Mutating an antibody against a TUDOR domain-containing protein

The target is the hypervirulence associated protein TUDOR domain-containing protein from leotiomyceta, possibly just one domain of it.

Target sequence: MPQYKEGQNVRYKPVGGPDSNTPESTGCIMSVLTEPGTQAGRNVDASESRPRYEIENQNTGKTTTIYEENILGTV

Starting antibody Fv, with each chain numbered sequentially: VH: QVQLPESGPRLVKPSETLSLTCSVSGEDISSEDFEVTWIRQHPGKGLEWIGNIFPTGFAFYSPSLKTRLTISIDTSKNQFYLRLNSATAADTAVYYCARPGEEDDEDEAFVPGTVVWGQGTTVTVSS VL: DIVMTQSPLSLPVTPGEPASISCRSSQSHLYSNGKPTPDWYLQKPGQSPQLLIYLTSDRASGVPDRFSGSGSGTYFTLKISRVEAEDVGVYYCMQASQLTETFGQGTKVEIK

Computed backbone of the complex, before any changes:
């Protein structure tokens, strides 16, 4: 079950997973998938146990898609 | 740097299975962010999407190829595979594996477009 | 099935002049939050394709700013403000929606 929903502002790591040295970013959740679908112009795999989030970066305005474990919390 | 060399037999006989391997170097494909796309290009023609596969083993397939197509992964070998059954001359093409993401992006931003491409491998289906 | 139709299919250009390539989808783009989806790729002679533009207007890393993308609905455009000799090759638009990805048929850009 997803912990986050559309419209929430979150801190996240765009690549490399939650334990990586990748710097944190902030952004807004644009969509949530709990089954396979399309986000950020790509096919993505998603499930109830591993939800996937489309996020628009607050500083750059660029869009990406990540799994829930890369979201570090709400802002 | 991530590299995606494709390999497999250059000549396949009609009705046999076309089998290709995408060998990944520079990154562990068991990463949750890693996915691979197979794309082909017929002689003198444009690009055609074949399918995607994710580290979970879940794959999306082109509707036109779906009944003959299997895309798979072996994380222990750091490899992705393409199998296309019942090959015909119409399957003659250059086959690419490719993936999204940005290897040299100083912002470390994930780019959802297809950034990394293999060099391509030519497969001819002929007697 | 979504079809991406490029125009023109062949585009002879003079270096220093602008160029424009269009791409039309058979259905309104439908992926998340209403943002348009197409990517643009360039395949230079003898090379693998390379990403130029993603999500309609975002330039990939290292792509010169003479390349720009725009569009909405079913109609999308790639523009080169001043063509250079290294810009020759075949340009493809691509979209992903409804669990499929579709390339346009390509636009061959060459020096006339």

All structures and binding effects described here come from computation, not from measurement.

What happens when heavy-chain E32K is combined with light-chain A96H? The candidate is a poorer predicted binder than the starting design, which remains the reference, the best design so far. Heavy-chain E32 forms a salt bridge with target R50, which lysine might repel, and light-chain A96 lies just within reach of target T38, G41 and R42. The candidate cannot be placed reliably on the target, so the cause is uncertain.

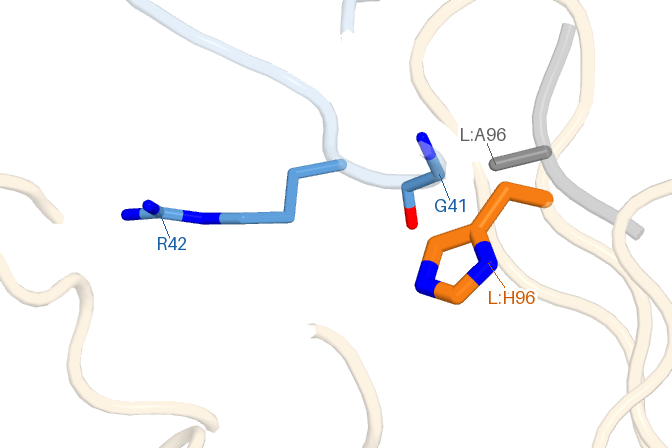
Light-chain A96H beside target G41 and R42, with the old side chain gray, the new one orange and target residues blue. These views use one predicted model apiece and draw its polar contacts as dashes; the text counts only contacts that most of the models share.

What does light-chain L99G do on its own? It is predicted to improve binding, and the candidate becomes the reference. Leucine rests against target G37, whereas glycine hydrogen-bonds through its backbone to target T38 and N43. The neighbouring light-chain Q98 also bonds to T38. Removing the side chain probably lets the loop settle closer, outweighing losses that include the heavy-chain E32 salt bridge.

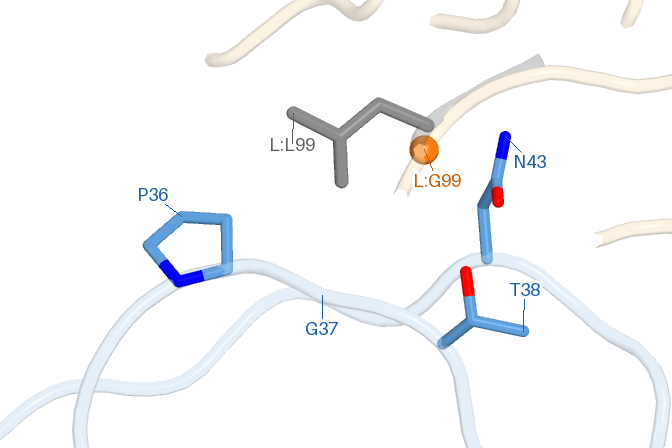
Light-chain L99G with target P36, G37, T38 and N43.

How does heavy-chain F60R/E108I fare? The modelled interaction gets much weaker. Phenylalanine covers target P36, G37 and N43, but arginine keeps only N43, and the hydrogen bond from heavy-chain N52 to N43 disappears. Position 108 only grazes the target with either residue. A charged group may suit the proline-glycine surface poorly, though neither mutation is tested alone.

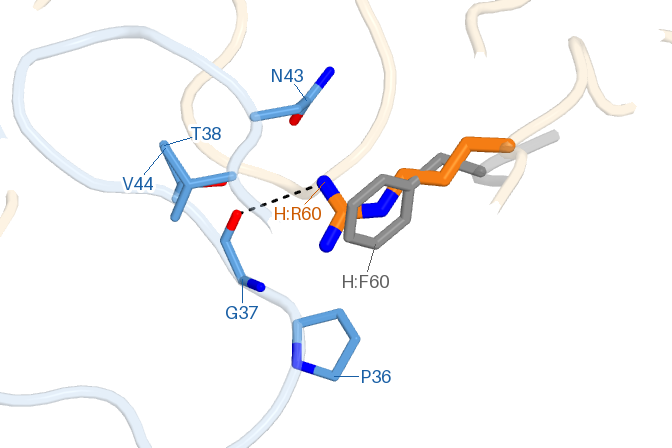
Heavy-chain F60R with target P36, G37 and N43.

Does light-chain K35R/T37Y make a difference? Predicted binding is about the same, so the reference stands. Arginine gives up the salt bridge that lysine makes with target E56, while tyrosine extends threonine's contact with target G41 to A40. The loss and gain may cancel, or both may matter little.

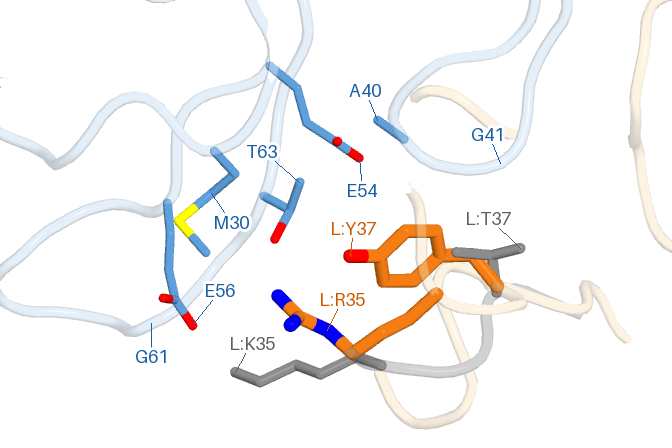
Light-chain K35R/T37Y with target A40, G41 and E56.

And heavy-chain F60L? The candidate is roughly level by the score and is not kept. Leucine holds target N43 but loses P36 and G37, and the heavy-chain N52 hydrogen bond goes too. New contacts, from heavy-chain F58 to target D45 and from the light-chain T100 backbone to target N43, may compensate.

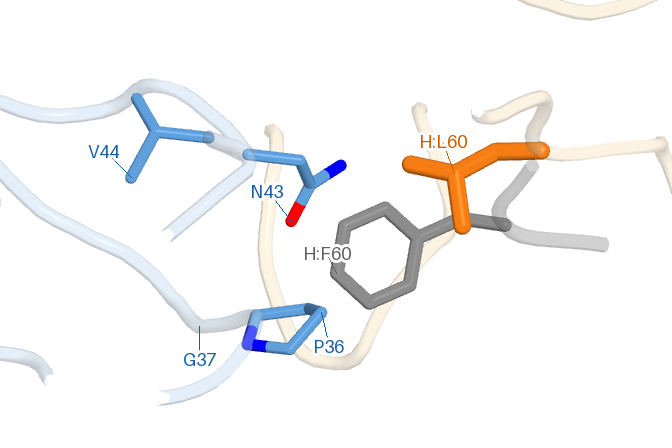
Heavy-chain F60L with target P36, G37, N43 and V44.

What about heavy-chain F54Y with light-chain L55W? The pair is predicted to impair binding. Tyrosine gains a hydrogen bond to target R52 but leaves N43, and tryptophan trades target A40 for K62. Heavy-chain P112 also loses its packing against target R42, and light-chain T37 against G41. The larger side chains may disturb the fit along target residues 40 to 43.

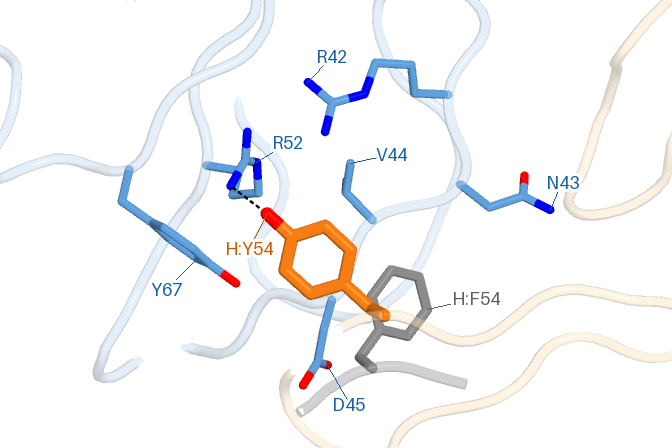
Heavy-chain F54Y with target N43, V44, D45 and R52.

Where does light-chain S32V/E101W land? It is far inferior by the score. Serine hydrogen-bonds to target S31 and E54, while valine, lacking a hydroxyl, merely brushes M30 and S31. Tryptophan makes as little contact with target N43 as glutamate does. Lost polar bonds, added bulk or both could be responsible.

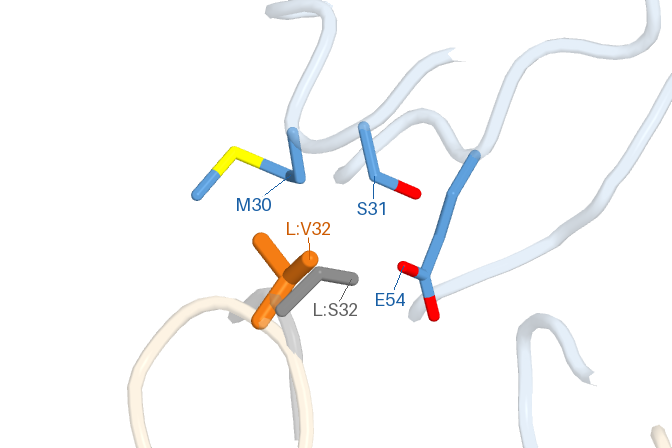
Light-chain S32V with target M30, S31 and E54.

What follows from heavy-chain F110Q with light-chain A96V? The modelled interaction gets stronger, and both mutations enter the reference. Both old residues lie against target R42. Glutamine instead meets target V15, and valine meets T38 and G41. A small branched side chain may fill the space beside that glycine well, although the credit cannot be divided. The gain comes even though light-chain Q98 and G99 lose their backbone bonds to target T38.

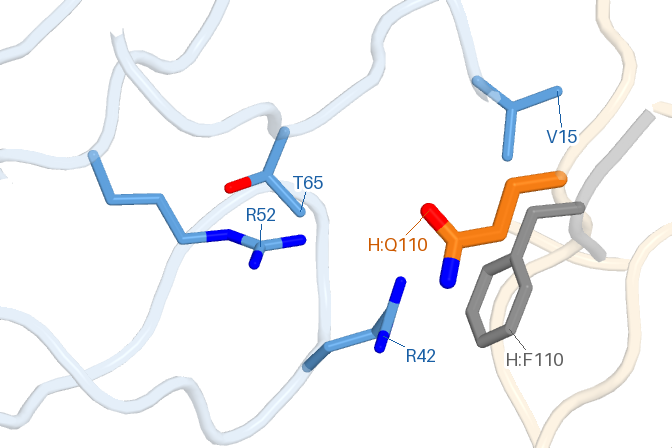
Heavy-chain F110Q with target V15 and R42.

How does heavy-chain F60M do alongside light-chain G99A? This is a much poorer predicted binder. Methionine keeps target N43 but loses P36, and heavy-chain N52 again loses its hydrogen bond. Alanine retains the backbone bond to target N43. Since leucine at heavy-chain 60 tolerates similar losses, alanine may be straining a loop shape that suits glycine, but the contacts do not settle this.

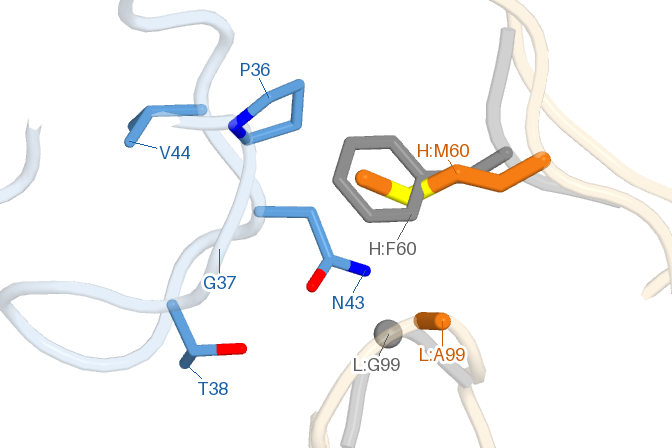
Heavy-chain F60M and light-chain G99A with target P36, G37, T38 and N43.

What does the added hydroxyl of heavy-chain F58Y do? It leaves predicted binding essentially unchanged, and the reference stays. Either ring sits against target P36, and the hydroxyl finds no evident partner.

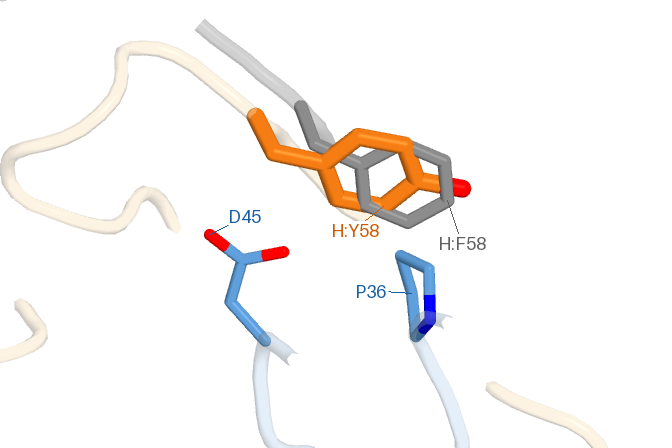
Heavy-chain F58Y with target P36 and D45.

How about heavy-chain F60Y with light-chain S32G? The modelled interaction is about as strong as before, and neither mutation is kept. Tyrosine exchanges packing on target P36 for V44 and hydrogen-bonds to the backbone of G37 and V44. Glycine gives up serine's hydrogen bond to target E54, so the two changes may offset each other.

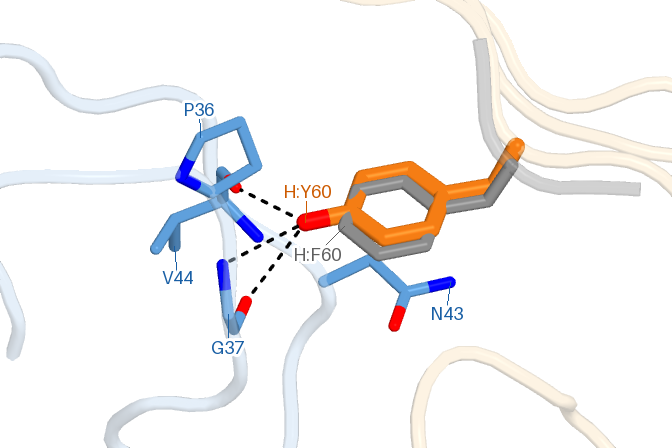
Heavy-chain F60Y with target P36, G37, N43 and V44.

What comes of heavy-chain V111L with light-chain G34R? The pair is predicted to strengthen binding greatly, and this candidate becomes the reference. Neither old residue has a stable hold on the target. Leucine now lies against target R42, T64 and T65 and bonds to R42 through its backbone, while arginine reaches target M30. The antibody shifts, bringing heavy-chain D105 against target V15 and T22, with a hydrogen bond to T22. Salt bridges from heavy-chain D33 and E35 to target R50 and R42, respectively, are lost. The longer side chains plausibly reach unused surface, but their separate contributions are unknown.

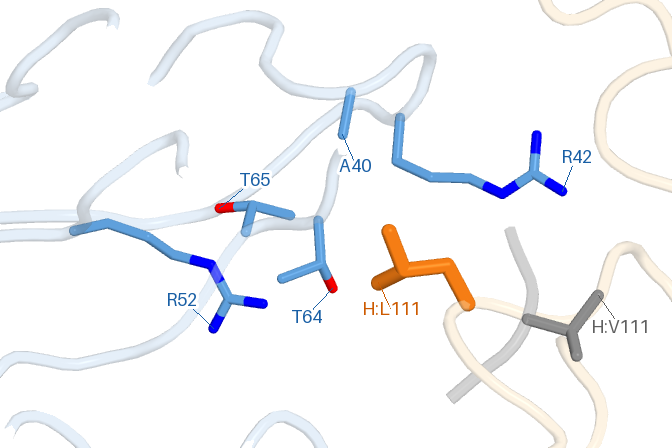
Heavy-chain V111L with target R42, T64 and T65.

Which way does heavy-chain F58S/D104Y go? It is predicted to weaken binding sharply. Serine replaces the ring contact at target P36 with a hydrogen bond to D45. Tyrosine spreads over target P14, V15, T22 and P23, where aspartate only skims V15. However, the antibody shifts, and heavy-chain D105 loses its V15 contact and T22 hydrogen bond. The new packing may displace a more favourable arrangement, and losing the ring may also cost.

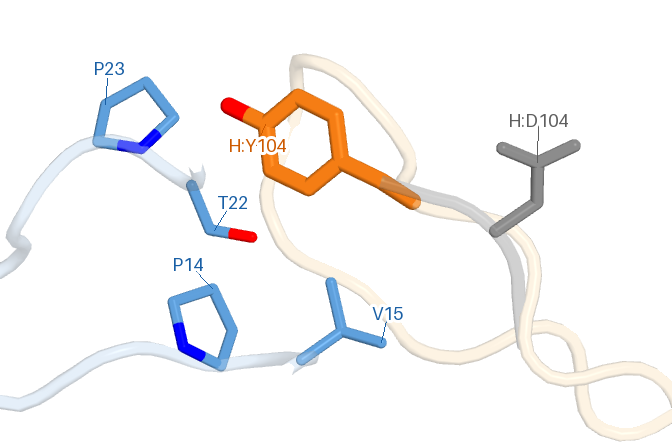
Heavy-chain D104Y with target P14, V15, T22 and P23.

What is the effect of heavy-chain F60Q alone? The candidate is inferior by the score. Glutamine keeps target N43 but loses P36 and G37, and heavy-chain N52 and D105 lose their hydrogen bonds. Leucine gives up the same packing without penalty in an earlier reference, so nonpolar character may matter more here than the ring itself.

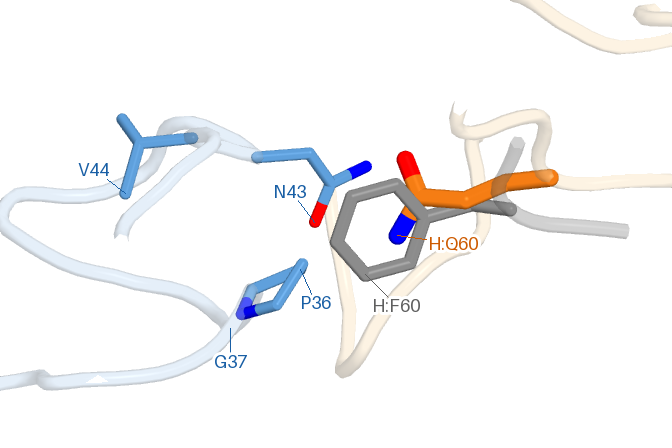
Heavy-chain F60Q with target P36, G37, N43 and V44.

How does heavy-chain D105N/E108D compare? The modelled interaction gets weaker. Asparagine loses aspartate's hold on target V15 and T22, and heavy-chain Q110 comes away from target P14 and V15. Position 108 stays at the fringe, near target K62. Even these conservative mutations seem to rearrange the loop, though either could be the cause.

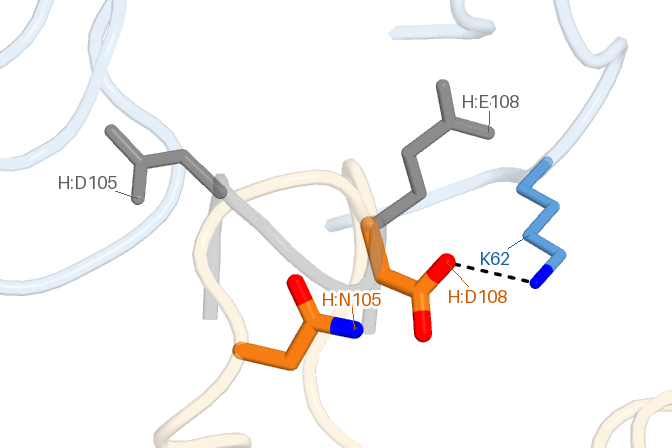
Heavy-chain D105N/E108D near target K62, with the old antibody laid onto the new pose.

The best design overall carries heavy-chain F110Q/V111L and light-chain G34R/A96V/L99G. It is a far better predicted binder than the start, and its interface is modelled with confidence.

Final sequence: VH: QVQLPESGPRLVKPSETLSLTCSVSGEDISSEDFEVTWIRQHPGKGLEWIGNIFPTGFAFYSPSLKTRLTISIDTSKNQFYLRLNSATAADTAVYYCARPGEEDDEDEAQLPGTVVWGQGTTVTVSS VL: DIVMTQSPLSLPVTPGEPASISCRSSQSHLYSNRKPTPDWYLQKPGQSPQLLIYLTSDRASGVPDRFSGSGSGTYFTLKISRVEAEDVGVYYCMQVSQGTETFGQGTKVEIK

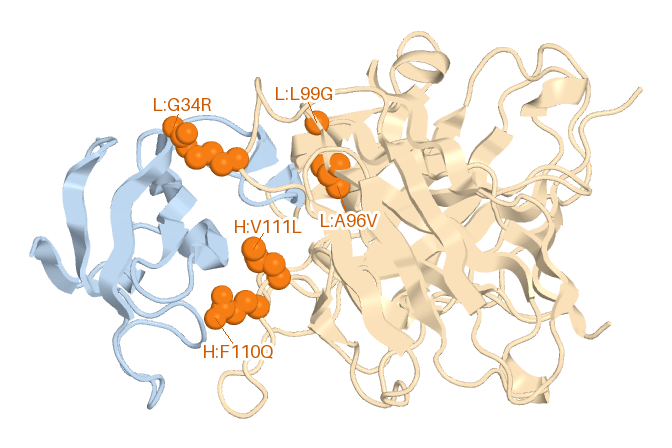
The whole final complex, with the target pale blue, the antibody pale orange and side chains that differ from the start as orange spheres.

So what does this target want from a binder? The predictions favor a close fit along target P36 to D45. Heavy-chain F54, F58 and F60 supply nonpolar rings there, with hydrogen bonds from heavy-chain N52 and T56. Tyrosine is tolerated at heavy-chain 58 and leucine at 60. The light chain contributes a compact valine at 96 and a backbone-bonding glycine at 99, the only gain traced to a single mutation. Target R42 is surrounded by heavy-chain L111 and light-chain L55 and V96, with its charge paired to light-chain D39.

Around that core, the favored design places heavy-chain D105 and Q110 on the target's P14, V15 and T22 patch, the long light-chain R34 on target M30, and the acidic light-chain D58 against target K62. The predictions argue against glutamine at heavy-chain 60. Less certainly, because the mutations come in pairs, they discourage arginine or methionine there, a side chain at light-chain 99, and changes that pull heavy-chain D105 off the target. A new contact is worth judging by what the rest of the modelled interface gives up for it.